Client: The target is a glutaredoxin from Gammaproteobacteria, a small enzyme that does thiol-disulfide chemistry through a Cys-Pro-Tyr-Cys motif. The binder is an 85-residue minibinder.
Target sequence: MKVELFTLSWCPYCLRARALLDRYGVEYEDIPLDGDPDRRKAIQARSGRTTLPQLFVDGRHIGDCEEMLALDRSGRLHKILRPE
Starting design: SRVRLYVEPGSDPDEVMAFIRRSVSRGEEFEIVVPNKSKEPIRYVLRPVDDGRLSVSDDDGDEAVEMTVDEAEIVLRRILRELAQ

Predicted starting complex, target first:
């Protein structure tokens, strides 16, 4: 299972998203997009979003920080991050 | 013109935060320059906003991110920790 979090260094939502993933104990790649407008545009195209952070699992777009928090509150994030 | 602060692996986070807090209290914009491994350093523009928060944008970014000074401190300490690796 490949978990990727696309982030900005100076971003409070990114801090919250990292803390959430850390609490789940999953291994993930933190991919900062600072100073890389081409990669930022590519992630915007892949996610359909202009905001960061954006979470991908096995290449599938999951959501931004608020969507991750909503999935966590509903117990659904656990199912997404479970290896199966 | 804006004051430019260069952050290095040995930078004292308490000294950097003292500068940031003073700039926020005075409403003064400033820049922070951070090493980017084998790439060009990243220049961040930090703008104090009306509610005592900061608006932060990178050199190539179109969107600024607003945060509290306490959140900026968390970010700065993370940056310095990563630079020391």
């Amino acid at each position: 299972m490949k978990v990727e979090l696309f982030t900005l260094s100076w971003c409070p939502y990114c801090l919250r998203a990292r803390a959430l993933l850390d609490r789940y104990g999953v291994e993930y790649e933190d991919i900062p997009l600072d100073g890389d407008p081409d990669r930022r545009k590519a992630i915007q195209a892949r996610s359909g979003r202009t905001t960061l952070p954006q979470l991908f699992v096995d290449g599938r777009h999951i959501g931004d920080c608020e969507e991750m928090l909503a999935l966590d509150r509903s117990g659904r994030l656990h199912k997404i991050l479970r290896p199966e | 013109s804006r004051v430019r602060l260069y952050v290095e692996p040995g930078s004292d986070p308490d000294e950097v935060m003292a500068f940031i807090r003073r700039s926020v209290s005075r409403g003064e914009e400033f820049e922070i320059v951070v090493p980017n491994k084998s790439k060009e350093p990243i220049r961040y523009v930090l703008r104090p906003v009306d509610d005592g928060r900061l608006s932060v944008s990178d050199d190539d970014g179109d969107e600024a991110v607003e945060m509290t000074v306490d959140e900026a401190e968390i970010v700065l300490r993370r940056i310095l920790r990563e630079l020391a690796q």
How does this design sit on the target?

Consultant: Every structure and every ranking discussed here is computed, not measured. In the model, the binder lays strands 2 to 5 and its second helix around the target's W10, at the edge of the active-site motif. Binder residues I32, Y44, L46, V56, M67, V75 and I79 all touch that tryptophan. V65 and E71 meet the target's P12, and I74 meets L15. Around this greasy center lie polar contacts: Y44 hydrogen-bonds to D34, D58 to the backbone of G35, E63 forms a salt bridge with R40, and R78 forms one with D30.

Client: Start with V65F, on strand 5. What does that change do?

Consultant: The variant ranks higher than the starting design, so F65 is carried forward. V65 touches only the target's P12, while F65 reaches L8, W10, C11 and P12. The likely reason is size: a large aromatic ring covers more of this greasy surface than valine can. Nearby, E71 shifts its contact from P12 to L15.

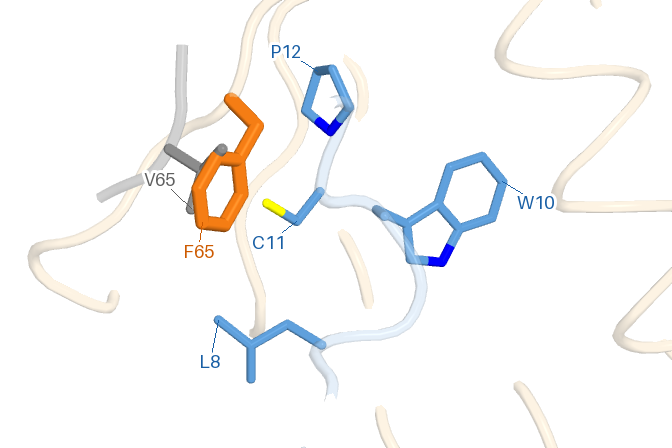
Close-up of V65F, with the old side chain in gray, the new one in orange and target residues L8, W10, C11 and P12 in blue. Here and below, any dashes link polar atoms that lie close in one sampled model; only those that persist from model to model count as bonds in the text.

Client: Next, V75M on helix 2, facing the same tryptophan?

Consultant: Predicted affinity is essentially unchanged, and the working design keeps V75. The valine touches S9, W10 and L15; the methionine gives up S9 and gains C11 and P12. Both side chains are nonpolar, and the contacts gained and lost probably offset each other.

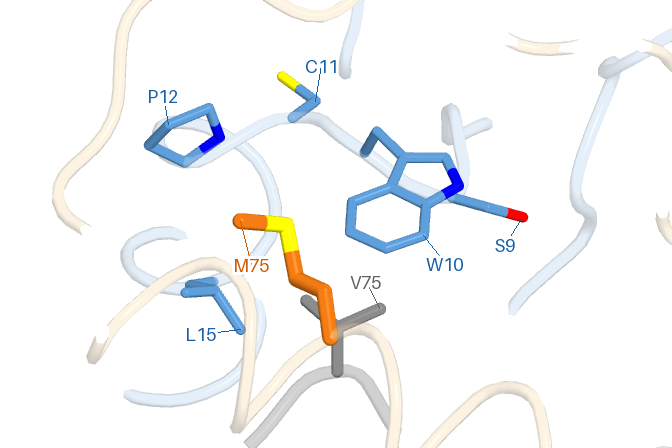
Close-up of V75M with target residues S9, W10, C11, P12 and L15.

Client: What about A72L, also on helix 2?

Consultant: This variant is predicted to bind far more weakly, so A72 stays. The alanine only grazes W10, and with leucine there the model no longer settles on a trustworthy placement of the binder. That leaves no new contacts to interpret. A plausible reading is that the helix runs too close to the target here for a bulkier side chain.

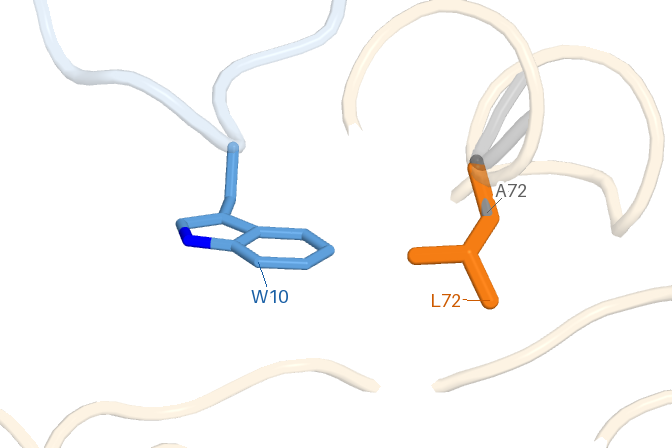
Close-up of A72L with target residue W10.

Client: And R78N, further along that helix?

Consultant: It is a much poorer predicted binder, and R78 is kept. The arginine lies against the target's R18, a like charge, but it also forms salt bridges with D22 and D30. Asparagine is shorter and uncharged, so it cannot make those salt bridges, which probably accounts for the loss. Here too the variant has no reliable pose.

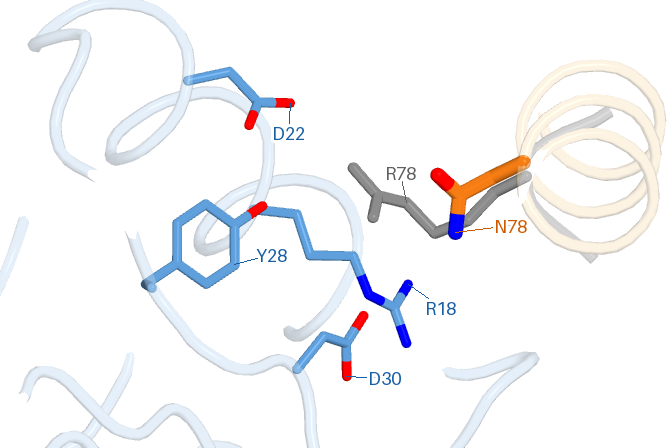
Close-up of R78N, the variant laid onto the earlier design's pose, with target residues R18, D22, Y28 and D30.

Client: One more turn along helix 2 is E82. How does E82R do?

Consultant: This change is predicted to improve binding, and R82 joins F65 in the working design. E82 sits near the target's D30, negative beside negative. The arginine removes that clash of charge and rests on P32 instead. Relief from repulsion is the simplest inference.

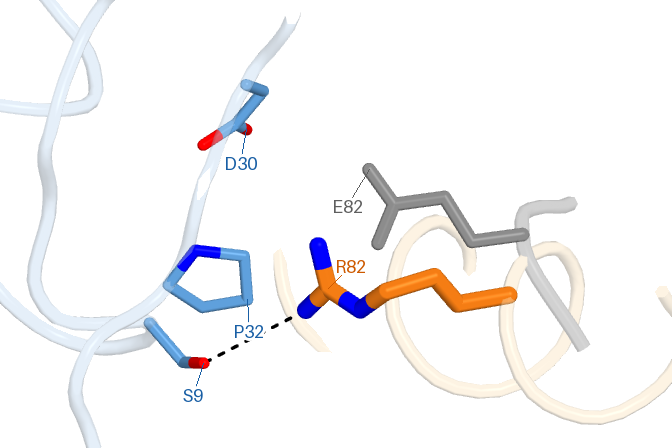
Close-up of E82R with target residues S9, D30 and P32.

Client: Now four changes at once: N36L+E63M+F65L+E66D. N36 and E63 are in loops, the other two on strand 5.

Consultant: Together they rank far lower, and none is kept. E63 loses its salt bridge with R40, and M63 touches L8 instead. L65 holds C11 and P12 but lets go of L8 and W10. Positions 36 and 66 make little contact before or after. The lost charge pair and the smaller side chain could both contribute, but this variant cannot separate them.

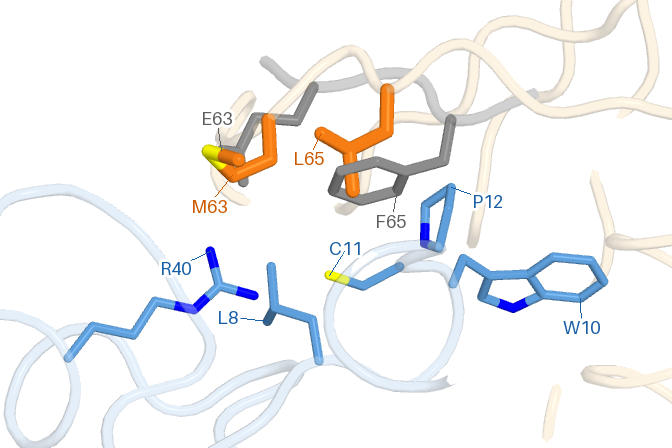
Close-up of F65L and E63M with target residues L8, W10, C11, P12 and R40.

Client: Another group: I42R+M67Y+V75W+I79V, spread over strands 3 and 5 and helix 2?

Consultant: The group is predicted to impair binding severely, and the working design stands. Before the changes, I42 touches D34, M67 and I79 touch W10, and V75 touches S9, W10 and L15. Afterwards the binder has no dependable placement, so the contacts cannot show which change does the harm. Crowding from the two added aromatic rings is one possibility.

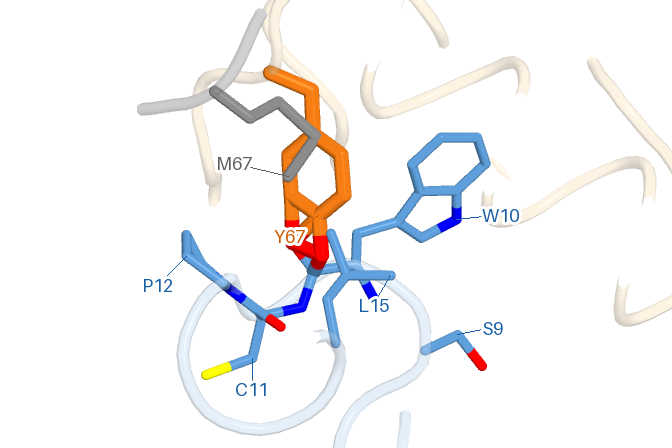
Close-up of M67Y with target residues S9, W10, C11, P12 and L15.

Client: Take the loop glutamate alone, then: E63T?

Consultant: Predicted affinity decreases, though less drastically than in the group containing E63M, and E63 remains. The glutamate pairs with the target's R40; the threonine barely reaches it. Since this is the only change, loss of the negative charge is the natural explanation.

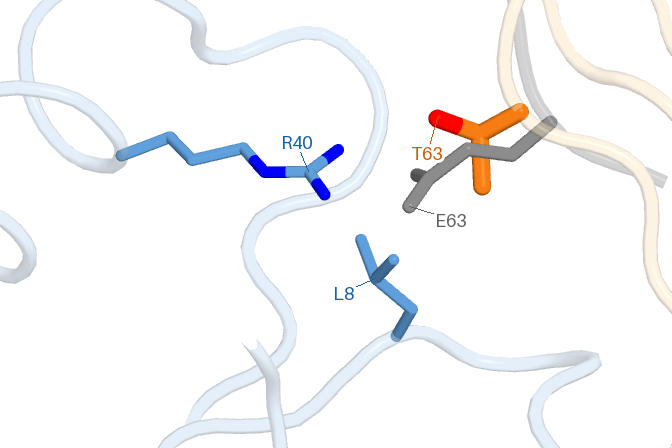
Close-up of E63T with target residues L8 and R40.

Client: D58E on strand 4 keeps the charge and adds length. What comes of it?

Consultant: It is a better predicted binder, so E58 is carried forward. In the working design just before this change, D58 has no lasting contact with the target. E58 hydrogen-bonds to the backbone of G35 and lies against D34, despite sharing that residue's negative charge. The extra length probably lets the acid reach the loop.

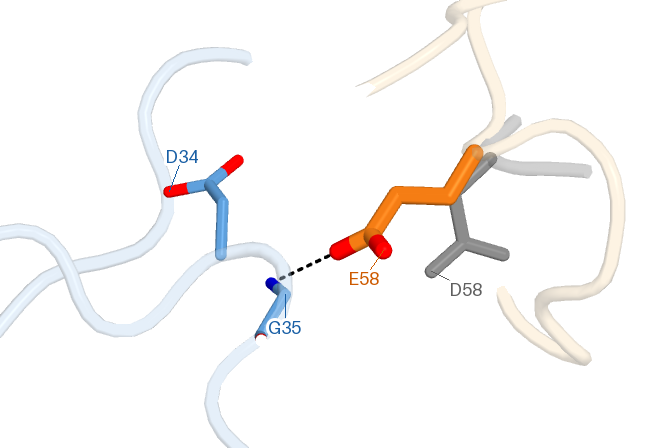
Close-up of D58E with target residues D34 and G35.

Client: Back to strand 5, with F65A?

Consultant: The variant ranks lower, and F65 stays. The phenylalanine covers L8, W10, C11 and P12, while the alanine only brushes W10 and P12. M67 picks up a contact with P12, apparently not enough to compensate. Lost nonpolar surface is the likely cause, in keeping with the earlier V65F result.

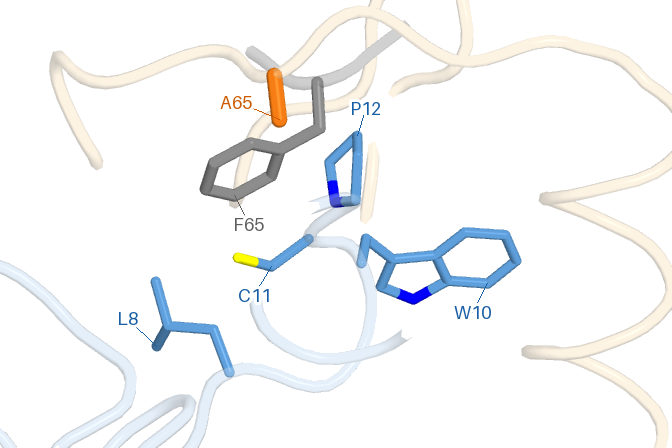
Close-up of F65A with target residues L8, W10, C11 and P12.

Client: I42L, on strand 3?

Consultant: No real difference is predicted, and I42 is retained. The isoleucine touches D34 and G35; the leucine keeps D34 only. The two side chains are equal in size and equally nonpolar, which fits the flat result.

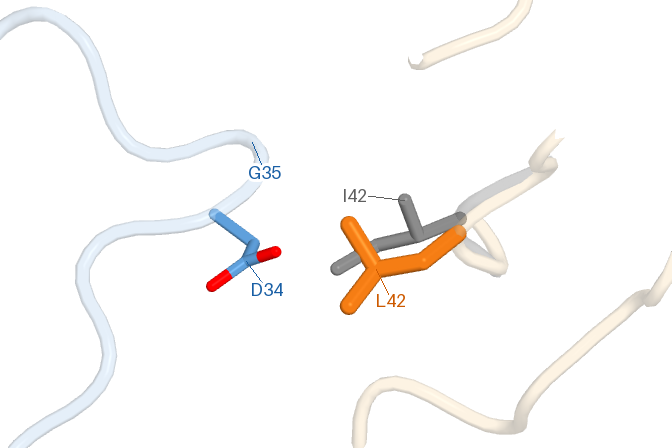
Close-up of I42L with target residues D34 and G35.

Client: What if position 42 turns polar, in the set I42N+E63D+I74L+R82E?

Consultant: This variant is predicted to bind much more weakly, and all four changes are dropped. N42 still touches D34, and D63 still pairs with R40. L74 loses a faint contact with L15, and E82 loses the one R82 makes with P32. Returning a negative charge to position 82, near D30, may hurt, but the set does not isolate it.

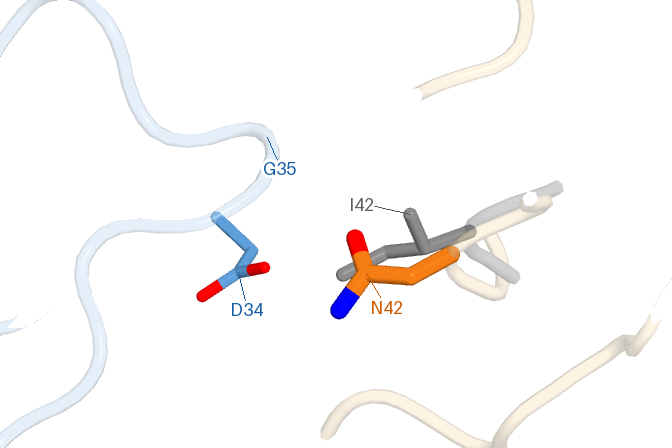
Close-up of I42N with target residues D34 and G35.

Client: Does V75M fare differently now that the working design has R82 and E58?

Consultant: It still ranks level with the working design, so V75 stays. Methionine again trades S9 for C11 and P12 while holding W10 and L15. N36 also gains a hydrogen bond to the backbone of G35, without a visible benefit in the ranking. Valine and methionine look interchangeable here.

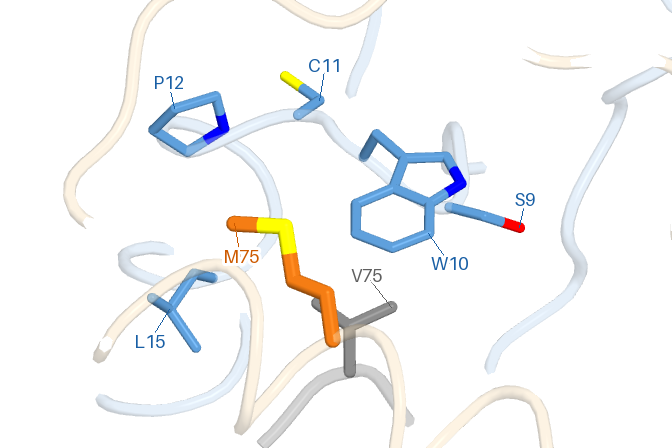
Close-up of V75M in the updated working design, with target residues S9, W10, C11, P12 and L15.

Client: L46M, on strand 3?

Consultant: Predicted binding holds steady, and L46 is kept. Both side chains rest on W10. They are similar in size and both nonpolar, so the tryptophan seems to accept either.

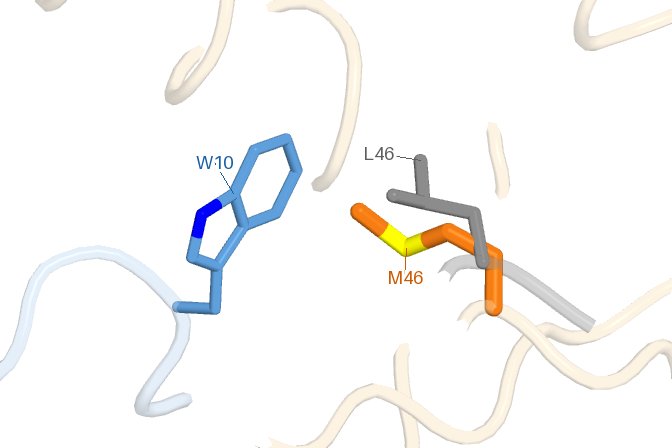
Close-up of L46M with target residue W10.

Client: Another combination: I32L+N36R+D59E+M67V?

Consultant: As a set, these are predicted to bind more tightly, and all four enter the working design. L32 rests on W10, which I32 only grazes. R36 hydrogen-bonds to the backbone of G35, where N36 makes only slight contact. Residue 59 has no lasting contact either way, and V67 touches W10 more lightly than M67 does. The new contacts at 32 and 36 are suggestive, but the gain belongs to the set.

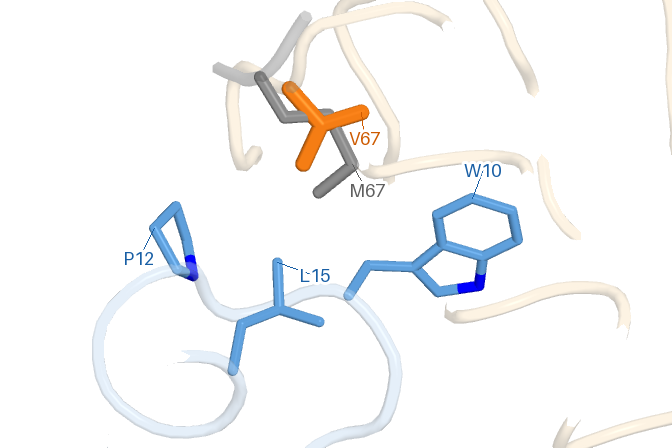
Close-up of M67V with target residues W10, P12 and L15.

Client: V75L, in this newer design?

Consultant: The ranking barely moves, so V75 remains. Leucine keeps W10 and L15 but loses S9. Around it, V67 gains P12 and I79 gains S9, while L32 loses W10. These small shifts seem to balance out.

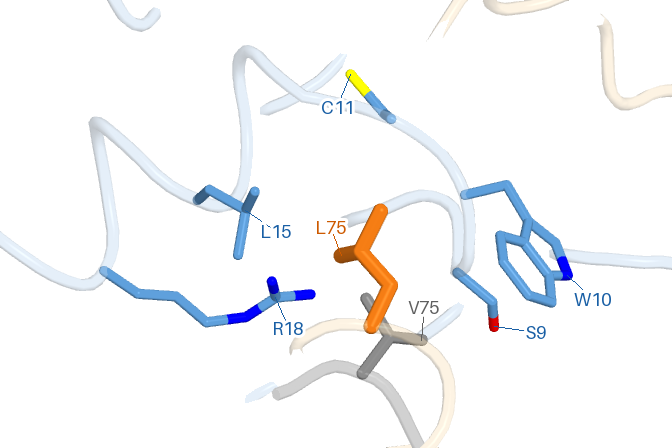
Close-up of V75L with target residues S9, W10, C11, L15 and R18.

Client: And V56M, on strand 4?

Consultant: It ranks far lower, and V56 stays. Both valine and methionine touch W10, so the contacts do not explain the drop. Methionine's greater length may strain the packing, but that is only a guess.

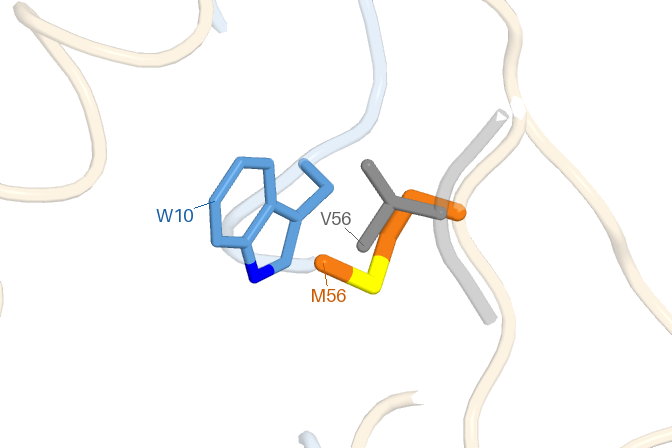
Close-up of V56M with target residue W10.

Client: Which design comes out best overall?

Consultant: The working design as it now stands, carrying I32L+N36R+D58E+D59E+V65F+M67V+E82R. It ranks far higher than the starting design, and its modelled interface is confident. R82 now forms a salt bridge with D30 as well as touching P32, and K39 pairs with D36.
Final design: SRVRLYVEPGSDPDEVMAFIRRSVSRGEEFELVVPRKSKEPIRYVLRPVDDGRLSVSEEDGDEAFEVTVDEAEIVLRRILRRLAQ

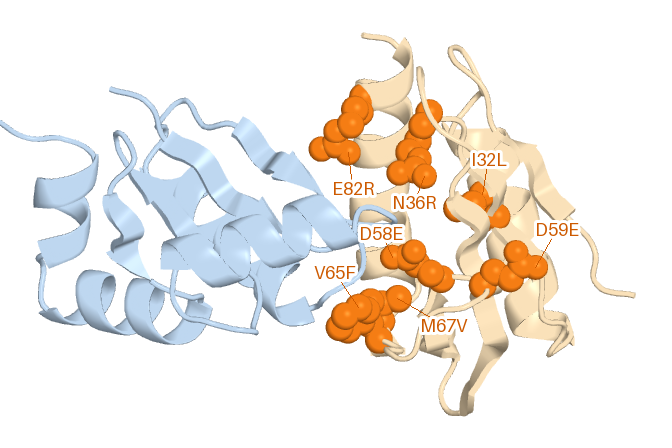
The whole final complex, target in pale blue and binder in pale orange, with the side chains that differ from the start shown as orange spheres.

Client: So what does this target want from a binder?

Consultant: The predictions favor a nonpolar surface around W10, ringed by charges that match the target's. Position 65 wants a large aromatic: phenylalanine outranks both valine and alanine. Position 75 accepts valine, methionine or leucine, and 46 accepts leucine or methionine. Position 42 takes isoleucine or leucine; its polar replacements appear only in failing groups, so their own effect is unknown.

Space is limited in places. Position 72 favors small alanine over leucine, and 56 favors valine over methionine, though the contacts don't say why.

On the charged rim, 78 favors arginine, facing D22 and D30, and 82 favors arginine over glutamate near D30. Position 63 needs an acid for R40; glutamate clearly outranks threonine. Position 58 prefers glutamate to aspartate, reaching the backbone of G35 even with D34 close by. Leucine at 32 and arginine at 36 look promising, but they are tested only as part of a set.

What to avoid, then, is bulk at 72, loss of charge at 63 or 78, a negative charge at 82, and a shrunken side chain at 65.